How does a small protein grip a surface where exposed hydrophobic side chains lie among charges and backbone groups that need hydrogen bonds? It has to cover the oily parts while replacing the water it strips from the polar ones. That is the problem posed by this site on a glycoside hydrolase family protein from Shewanella.

Target sequence: MAANVITLLNLEEGRKLKPYYCKEGFPTIGIGFRIGPKGAPLEHYTFELNDRTCNAWLASLVDELTEKTYRHPLINAAMCNCNHARQAVLLSMAYQMGLTGLGHFKQMLTAIADNRWTDAGHAMLDSLWALQTPERAERHCKQMVSGQWLKEYGGDYVG

Starting minibinder, 86 residues: MATRRRKLSEAQIRELIEELRDSDPEYASFLERALGWRKRRGRHIRPLVAEVDEDGDVSLFAEDNDGELRPLARSGAAADAILARA

Here is the predicted structure of the unmutated complex.
Amino acid sequence: MAANVITLLNLEEGRKLKPYYCKEGFPTIGIGFRIGPKGAPLEHYTFELNDRTCNAWLASLVDELTEKTYRHPLINAAMCNCNHARQAVLLSMAYQMGLTGLGHFKQMLTAIADNRWTDAGHAMLDSLWALQTPERAERHCKQMVSGQWLKEYGGDYVG
Amino acid sequence: MATRRRKLSEAQIRELIEELRDSDPEYASFLERALGWRKRRGRHIRPLVAEVDEDGDVSLFAEDNDGELRPLARSGAAADAILARA
Repeated sequence: MAANVITLLNLEEGRKLKPYYCKEGFPTIGIGFRIGPKGAPLEHYTFELNDRTCNAWLASLVDELTEKTYRHPLINAAMCNCNHARQAVLLSMAYQMGLTGLGHFKQMLTAIADNRWTDAGHAMLDSLWALQTPERAERHCKQMVSGQWLKEYGGDYVG
Repeated sequence: MATRRRKLSEAQIRELIEELRDSDPEYASFLERALGWRKRRGRHIRPLVAEVDEDGDVSLFAEDNDGELRPLARSGAAADAILARA
């Protein structure tokens, strides 16, 4: 398993190759890809994904998201000071809460841009996001602070 | 206008928690814990804000005592319930 943002998002968001209802009742496929209106019958979605197509779709969404990070000055400054492991954390957070939501992590983003990795980790854990999804936040904090790919994401770092 | 915001009072947040117990019990449990967050850190979940962008994407926030928006993981059930109270 290669350590990259696709591996990370597959673990954090889950992966389904057949149409399913998400928690909110929307027809969904892949890594949370919404494909229809709430309550639409799943039998109307007569297609499935294979692994390669699912990964290509996710990669396309990640590329679009990455481009959008460059347009937000504070996020861009943080992204430019990150290696790929740290960039994957920021992209995963943007995937989970939206780019606007990520932009409100001002203390974290400022610390990242300033090479203050321990401060960035503290800001991540001192958040309602961390209260809401504590295990994901802990994994992301370890990766942000260390700059290394966690074993869970296909790397070597255990923390 | 491209962005719409909806704030909830504490009473409305408690009503939302009861509504979500059926549709998103984990989110309801989170909101209950978040109401106590203030005692630990001087912050707590109030008011709850949903922001809808030009593409229709909803972002969820809590506003702290200083007026700073604190982002939350998104939930369609919570977003729908907040916007319906508009």

The structures and effects on binding all come from a prediction model, so they are presumably reasonable guesses but have not been measured. Each design is made from the parent, the best design so far, and compared with it. All mutations are in the binder.

## Design 1: A34M

Problem: What does A34M, a longer side chain in helix 2, do?

Solution: It gives a predicted gain and is kept. Alanine only grazes target L131, whereas methionine rests against target L128. Its flexible, nonpolar chain probably covers hydrophobic surface that alanine cannot reach.

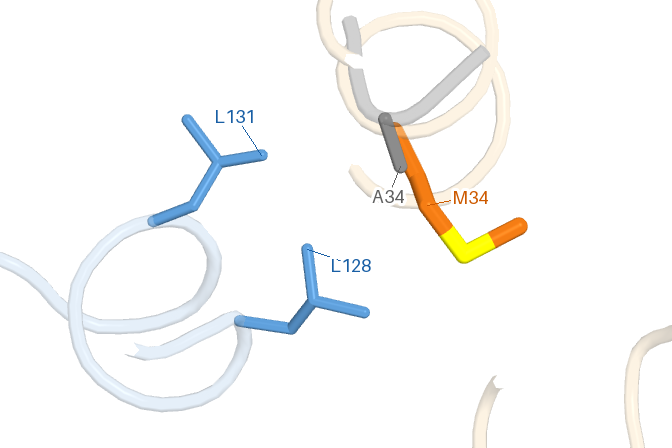
A34M beside target L128 and L131, with the old side chain gray, the new one orange and target residues blue. The close-ups each come from a single predicted structure, whose polar contacts are dashed; a bond that most other predictions lack is treated as absent in the text.

## Design 2: A2I

Problem: Does A2I, in the loop at the N terminus, matter?

Solution: A gain is predicted, and I2 joins the parent. Neither residue holds a steady contact with the target here, so the contacts leave this unexplained.

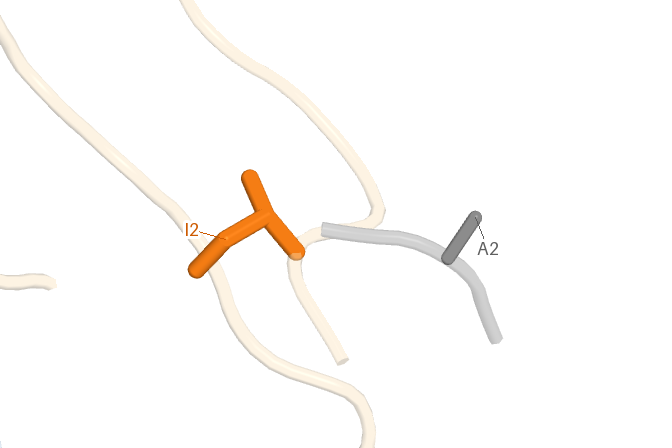
A2I, with the old binder laid onto the new pose and no target residue close enough to draw.

## Design 3: R74Q

Problem: What follows when R74Q removes a loop's positive charge?

Solution: The result is a predicted loss, so R74 stays. Glutamine retains the main-chain hydrogen bond with target Q96 and contact with M97, but gives up the bond to the Y95 backbone and contact with G98. Arginine's reach may matter in this parent.

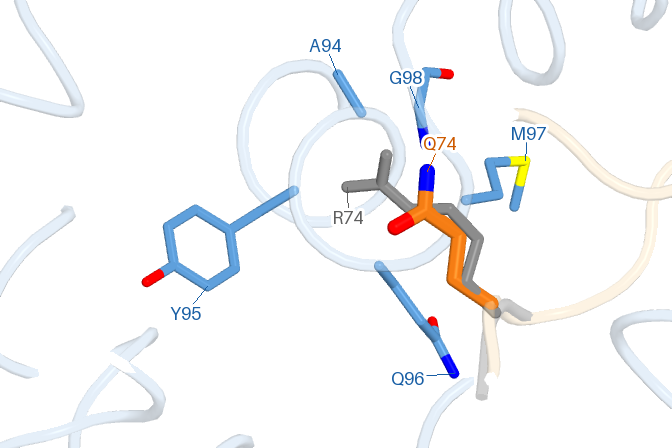
R74Q beside target residues A94 through G98.

## Design 4: E26Y+F30Y

Problem: How does helix 2 respond to E26Y+F30Y?

Solution: The pair is dropped after a large predicted loss. In the parent, E26 brushes target K23, and F30 lies against target L131 and Q132. The variant cannot be placed reliably. Burying a new hydroxyl at position 30 could be costly, but neither mutation is tested alone.

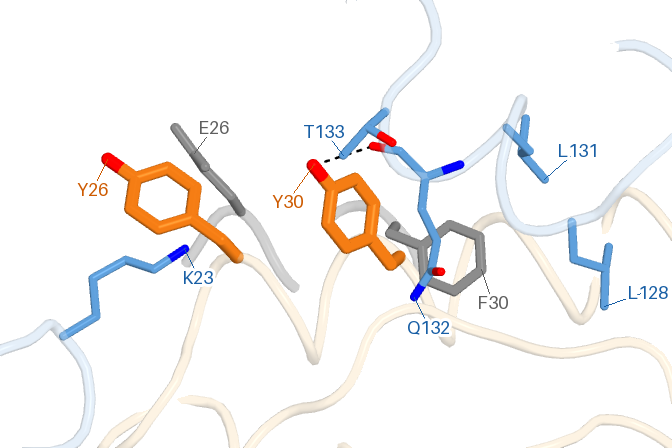
E26Y+F30Y with target K23, L128, L131, Q132 and T133.

## Design 5: S59A

Problem: S59A removes a hydroxyl from strand 3. What changes?

Solution: Predicted binding is about level, and the parent stands. Serine skims target M97, T100 and G101, while alanine settles against T100, perhaps an even trade.

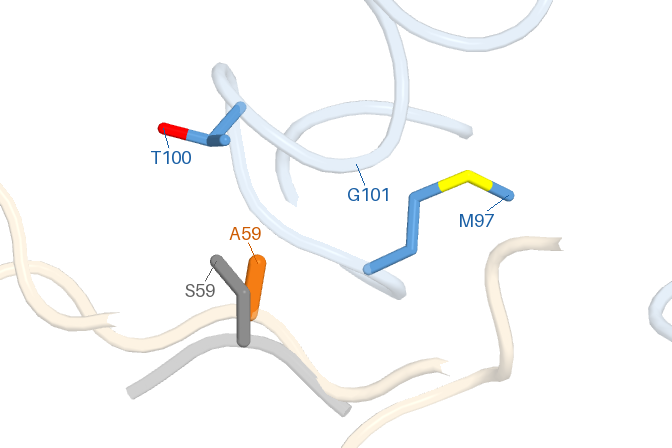
S59A near target M97, T100 and G101.

## Design 6: Y27F+P71R+G76R

Problem: What comes of Y27F+P71R+G76R, in helix 2, strand 4 and helix 3 respectively?

Solution: A large predicted loss rules out the set. In the parent, Y27 grazes target Q132, the G76 backbone bonds to target E24, and P71 nestles among target M97, G101, H104 and F105. The variant has no dependable pose. A long, charged arginine plausibly fits proline's largely nonpolar niche poorly, though the other mutations may contribute.

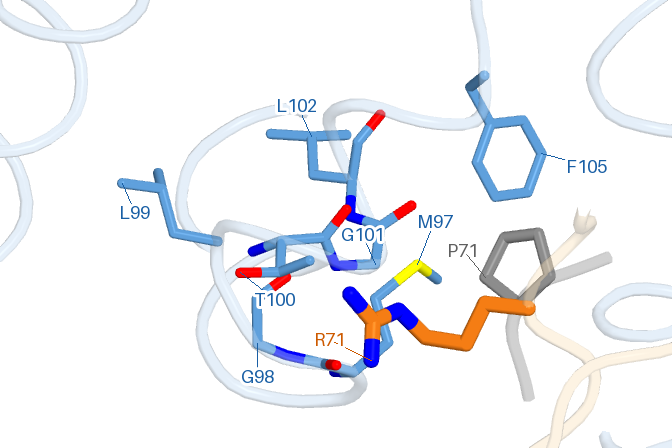
P71R laid onto the parent's pose, with target residues including M97, G101 and F105.

## Design 7: D24P+F30Y

Problem: How does D24P+F30Y, in a loop and the adjoining helix 2, fare?

Solution: It suffers a large predicted loss and is discarded. The parent's D24 forms a salt bridge with target K23, despite the like charge of nearby E24, and its F30 covers target L131 and Q132. The variant's placement is uncertain. F30Y has now appeared in both losing pairs, but removing the salt bridge or stiffening the loop could also be responsible.

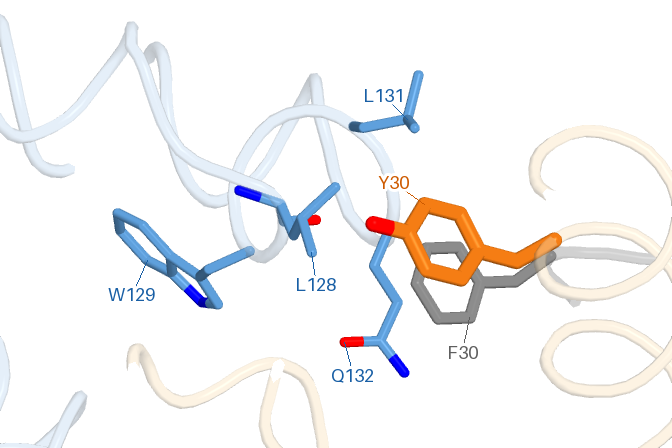
F30Y laid onto the parent's pose, beside target L128, W129, L131 and Q132.

## Design 8: R33L

Problem: What if R33L makes helix 2 more hydrophobic?

Solution: The predicted loss is large, and R33 remains. Arginine donates a hydrogen bond to the backbone of target L131, which leucine's side chain cannot do. That may contribute, although the variant yields no trustworthy pose to inspect.

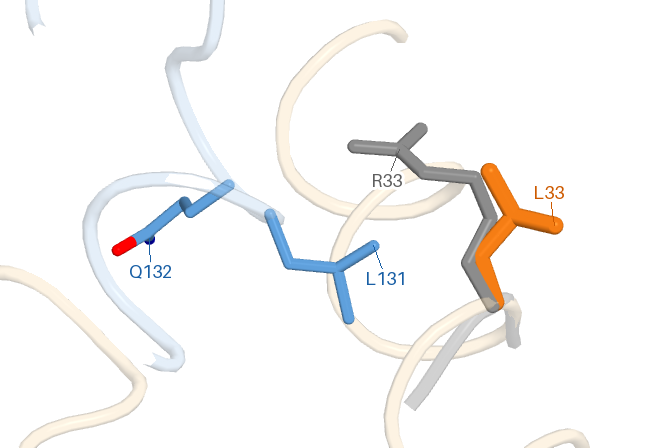
R33L laid onto the parent's pose, near target L131 and Q132.

## Design 9: R74S

Problem: How does a small polar residue serve the loop in R74S?

Solution: It brings a predicted loss and is set aside. The main-chain bond with target Q96 survives, but the contacts with Y95, M97 and G98 disappear. As with glutamine, this parent seems to miss the longer side chain.

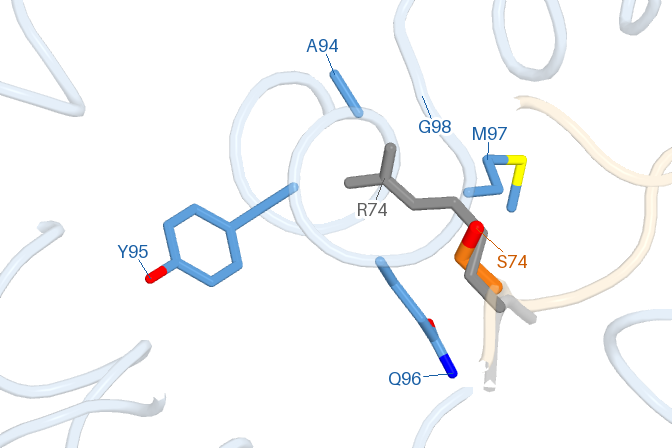
R74S beside target residues A94 through G98.

## Design 10: R70N+G76E

Problem: R70N+G76E alters strand 4 and helix 3, making the binder more negative. With what result?

Solution: A predicted gain makes this the parent. N70 lies against target L128, as arginine did. E76 trades glycine's backbone bond to target E24 for a salt bridge with target R34, while sitting near E24's like charge. Elsewhere, binder I2 meets target T100, and binder S59 bonds to the backbone of target G101. These additions may outweigh the repulsion, but neither mutation can take sole credit.

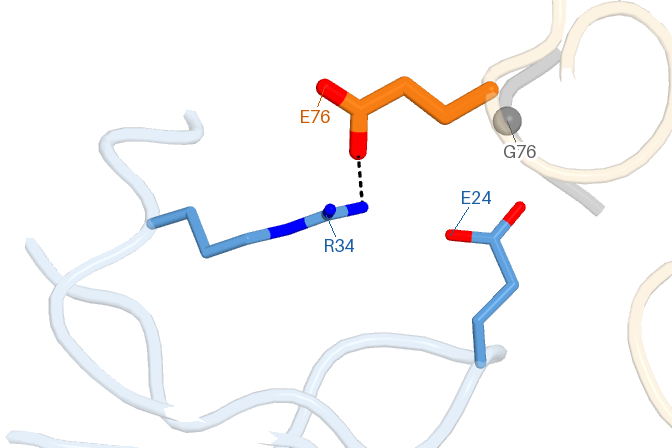
G76E with target E24 and R34.

## Design 11: R74P

Problem: What happens when R74P constrains the loop?

Solution: A large loss is predicted, leaving the parent unchanged. Proline touches target Q96 and M97 but, lacking hydrogen-bond donors, replaces neither of arginine's bonds to Y95 and Q96. Binder I2 also leaves target T100, and binder S59 loses its bonds to target M97 and G101. New contacts, including a salt bridge from binder R43 to target D126, apparently fail to compensate.

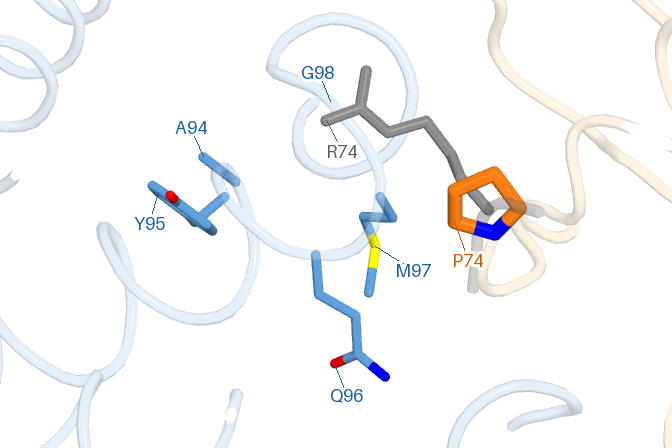
R74P beside target residues A94 through G98.

## Design 12: F61S+A62G+L72I

Problem: F61S+A62G+L72I trims strand 3 and reshapes a loop side chain. What is the effect?

Solution: The predicted gain is large, and all three carry forward. F61 lay against target T100, G101 and H104, whereas serine just brushes H104. Like their predecessors, G62 grazes target L128 and I72 presses on it. Binder E51 now reaches target T100, binder W37 meets target S127, and binder R33 recovers its lapsed bond to target L131. Removing bulk may let the binder seat better, though the individual contributions are unknown.

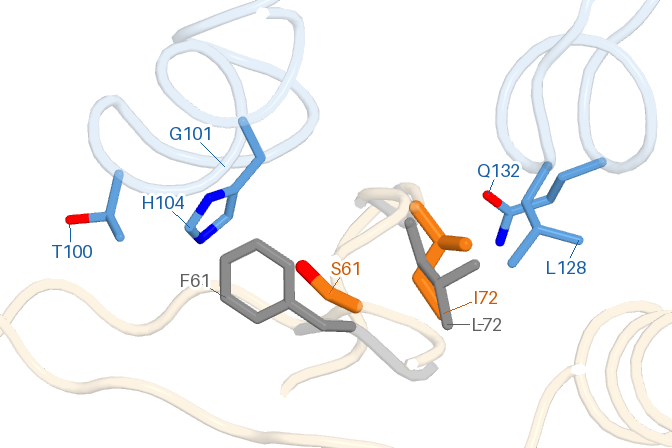
F61S and L72I with target T100, G101, H104, L128 and Q132.

## Design 13: A77T

Problem: What does A77T, adding a branched polar side chain to helix 3, do?

Solution: It causes a large predicted loss and is not kept. Threonine preserves alanine's contact with target E24 and adds a hydrogen bond to its backbone. However, binder R33, W37 and E54 lose their respective links to target L131, S127 and R71. The local bond may come at the price of shifting the wider interface.

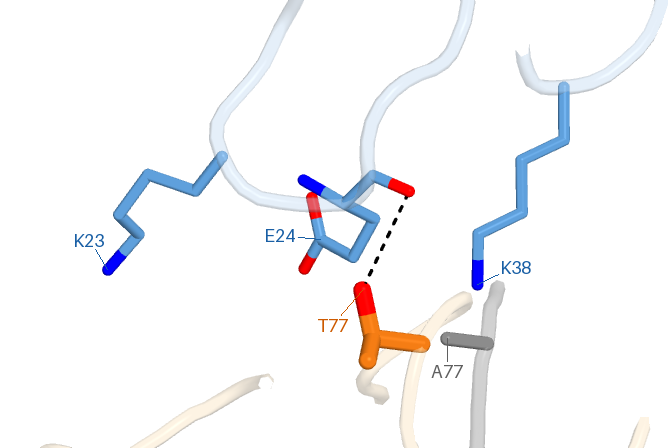
A77T near target K23, E24 and K38.

## Design 14: R74P

Problem: How does R74P behave in the present parent?

Solution: Predicted binding hardly changes, and R74 is retained. Proline again forfeits the bonds to target Y95 and Q96, keeping only contact with M97. This time no losses appear elsewhere, which suggests that the cost of replacing arginine depends on the surrounding interface.

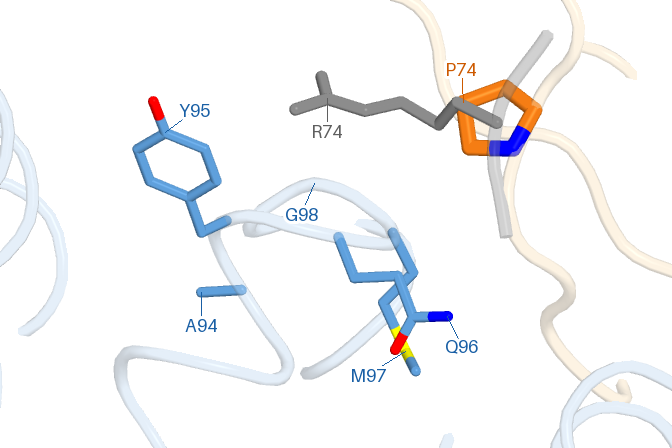
R74P with target A94, Y95, Q96, M97 and G98.

## Design 15: L69Q

Problem: What follows when L69Q puts an amide on strand 4?

Solution: Leucine stays, because the mutation produces a large predicted loss. L69 leans on target H104, while the glutamine variant finds no reliable placement. The histidine ring probably suits a nonpolar neighbor here.

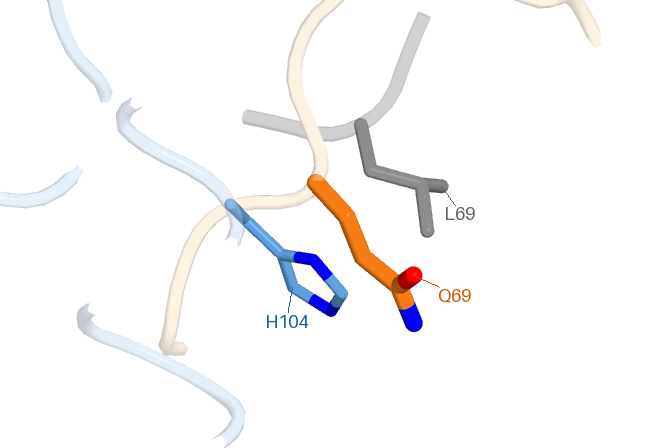
L69Q laid onto the parent's pose, beside target H104.

## What the target asks of a binder

Design 12 is the best overall, with a confidently modelled interface and a large predicted gain over the start. It carries A2I+A34M+F61S+A62G+R70N+L72I+G76E.

Final sequence: MITRRRKLSEAQIRELIEELRDSDPEYASFLERMLGWRKRRGRHIRPLVAEVDEDGDVSLSGEDNDGELNPIARSEAAADAILARA

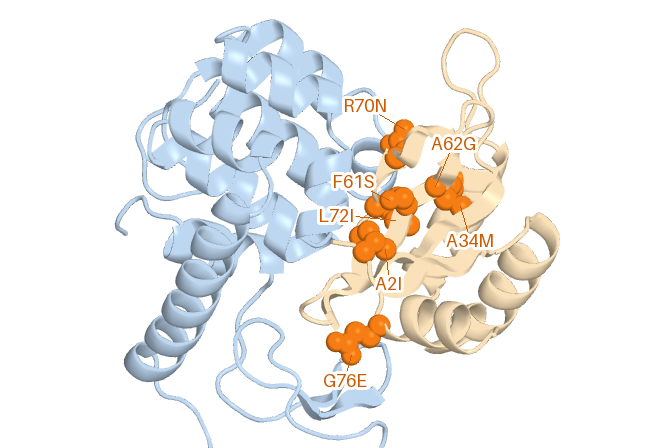
The final complex, with the target pale blue, the binder pale orange and side chains that differ from the start as orange spheres.

The predictions favor nonpolar cover for two target patches. Binder F30, M34, W37 and I72 gather around target L128 and L131. Binder P71 fits among target M97, G101, H104 and F105, with binder L69 alongside H104.

Around these patches, they favor well-placed polar groups. Binder R33 and R74 bond to the target's backbone, although the need for R74 varies with the parent. Acidic binder residues meet target bases: E26 with K23, E54 and D55 with R71, and E76 with R34. Small residues at 61 and 62 with I72 are supported only as a set, as is N70 with E76.

The predictions disfavor leucine at 33, glutamine at 69, threonine at 77 and the tested combinations containing F30Y or P71R. They suggest judging each new contact by what it does to the rest of the interface.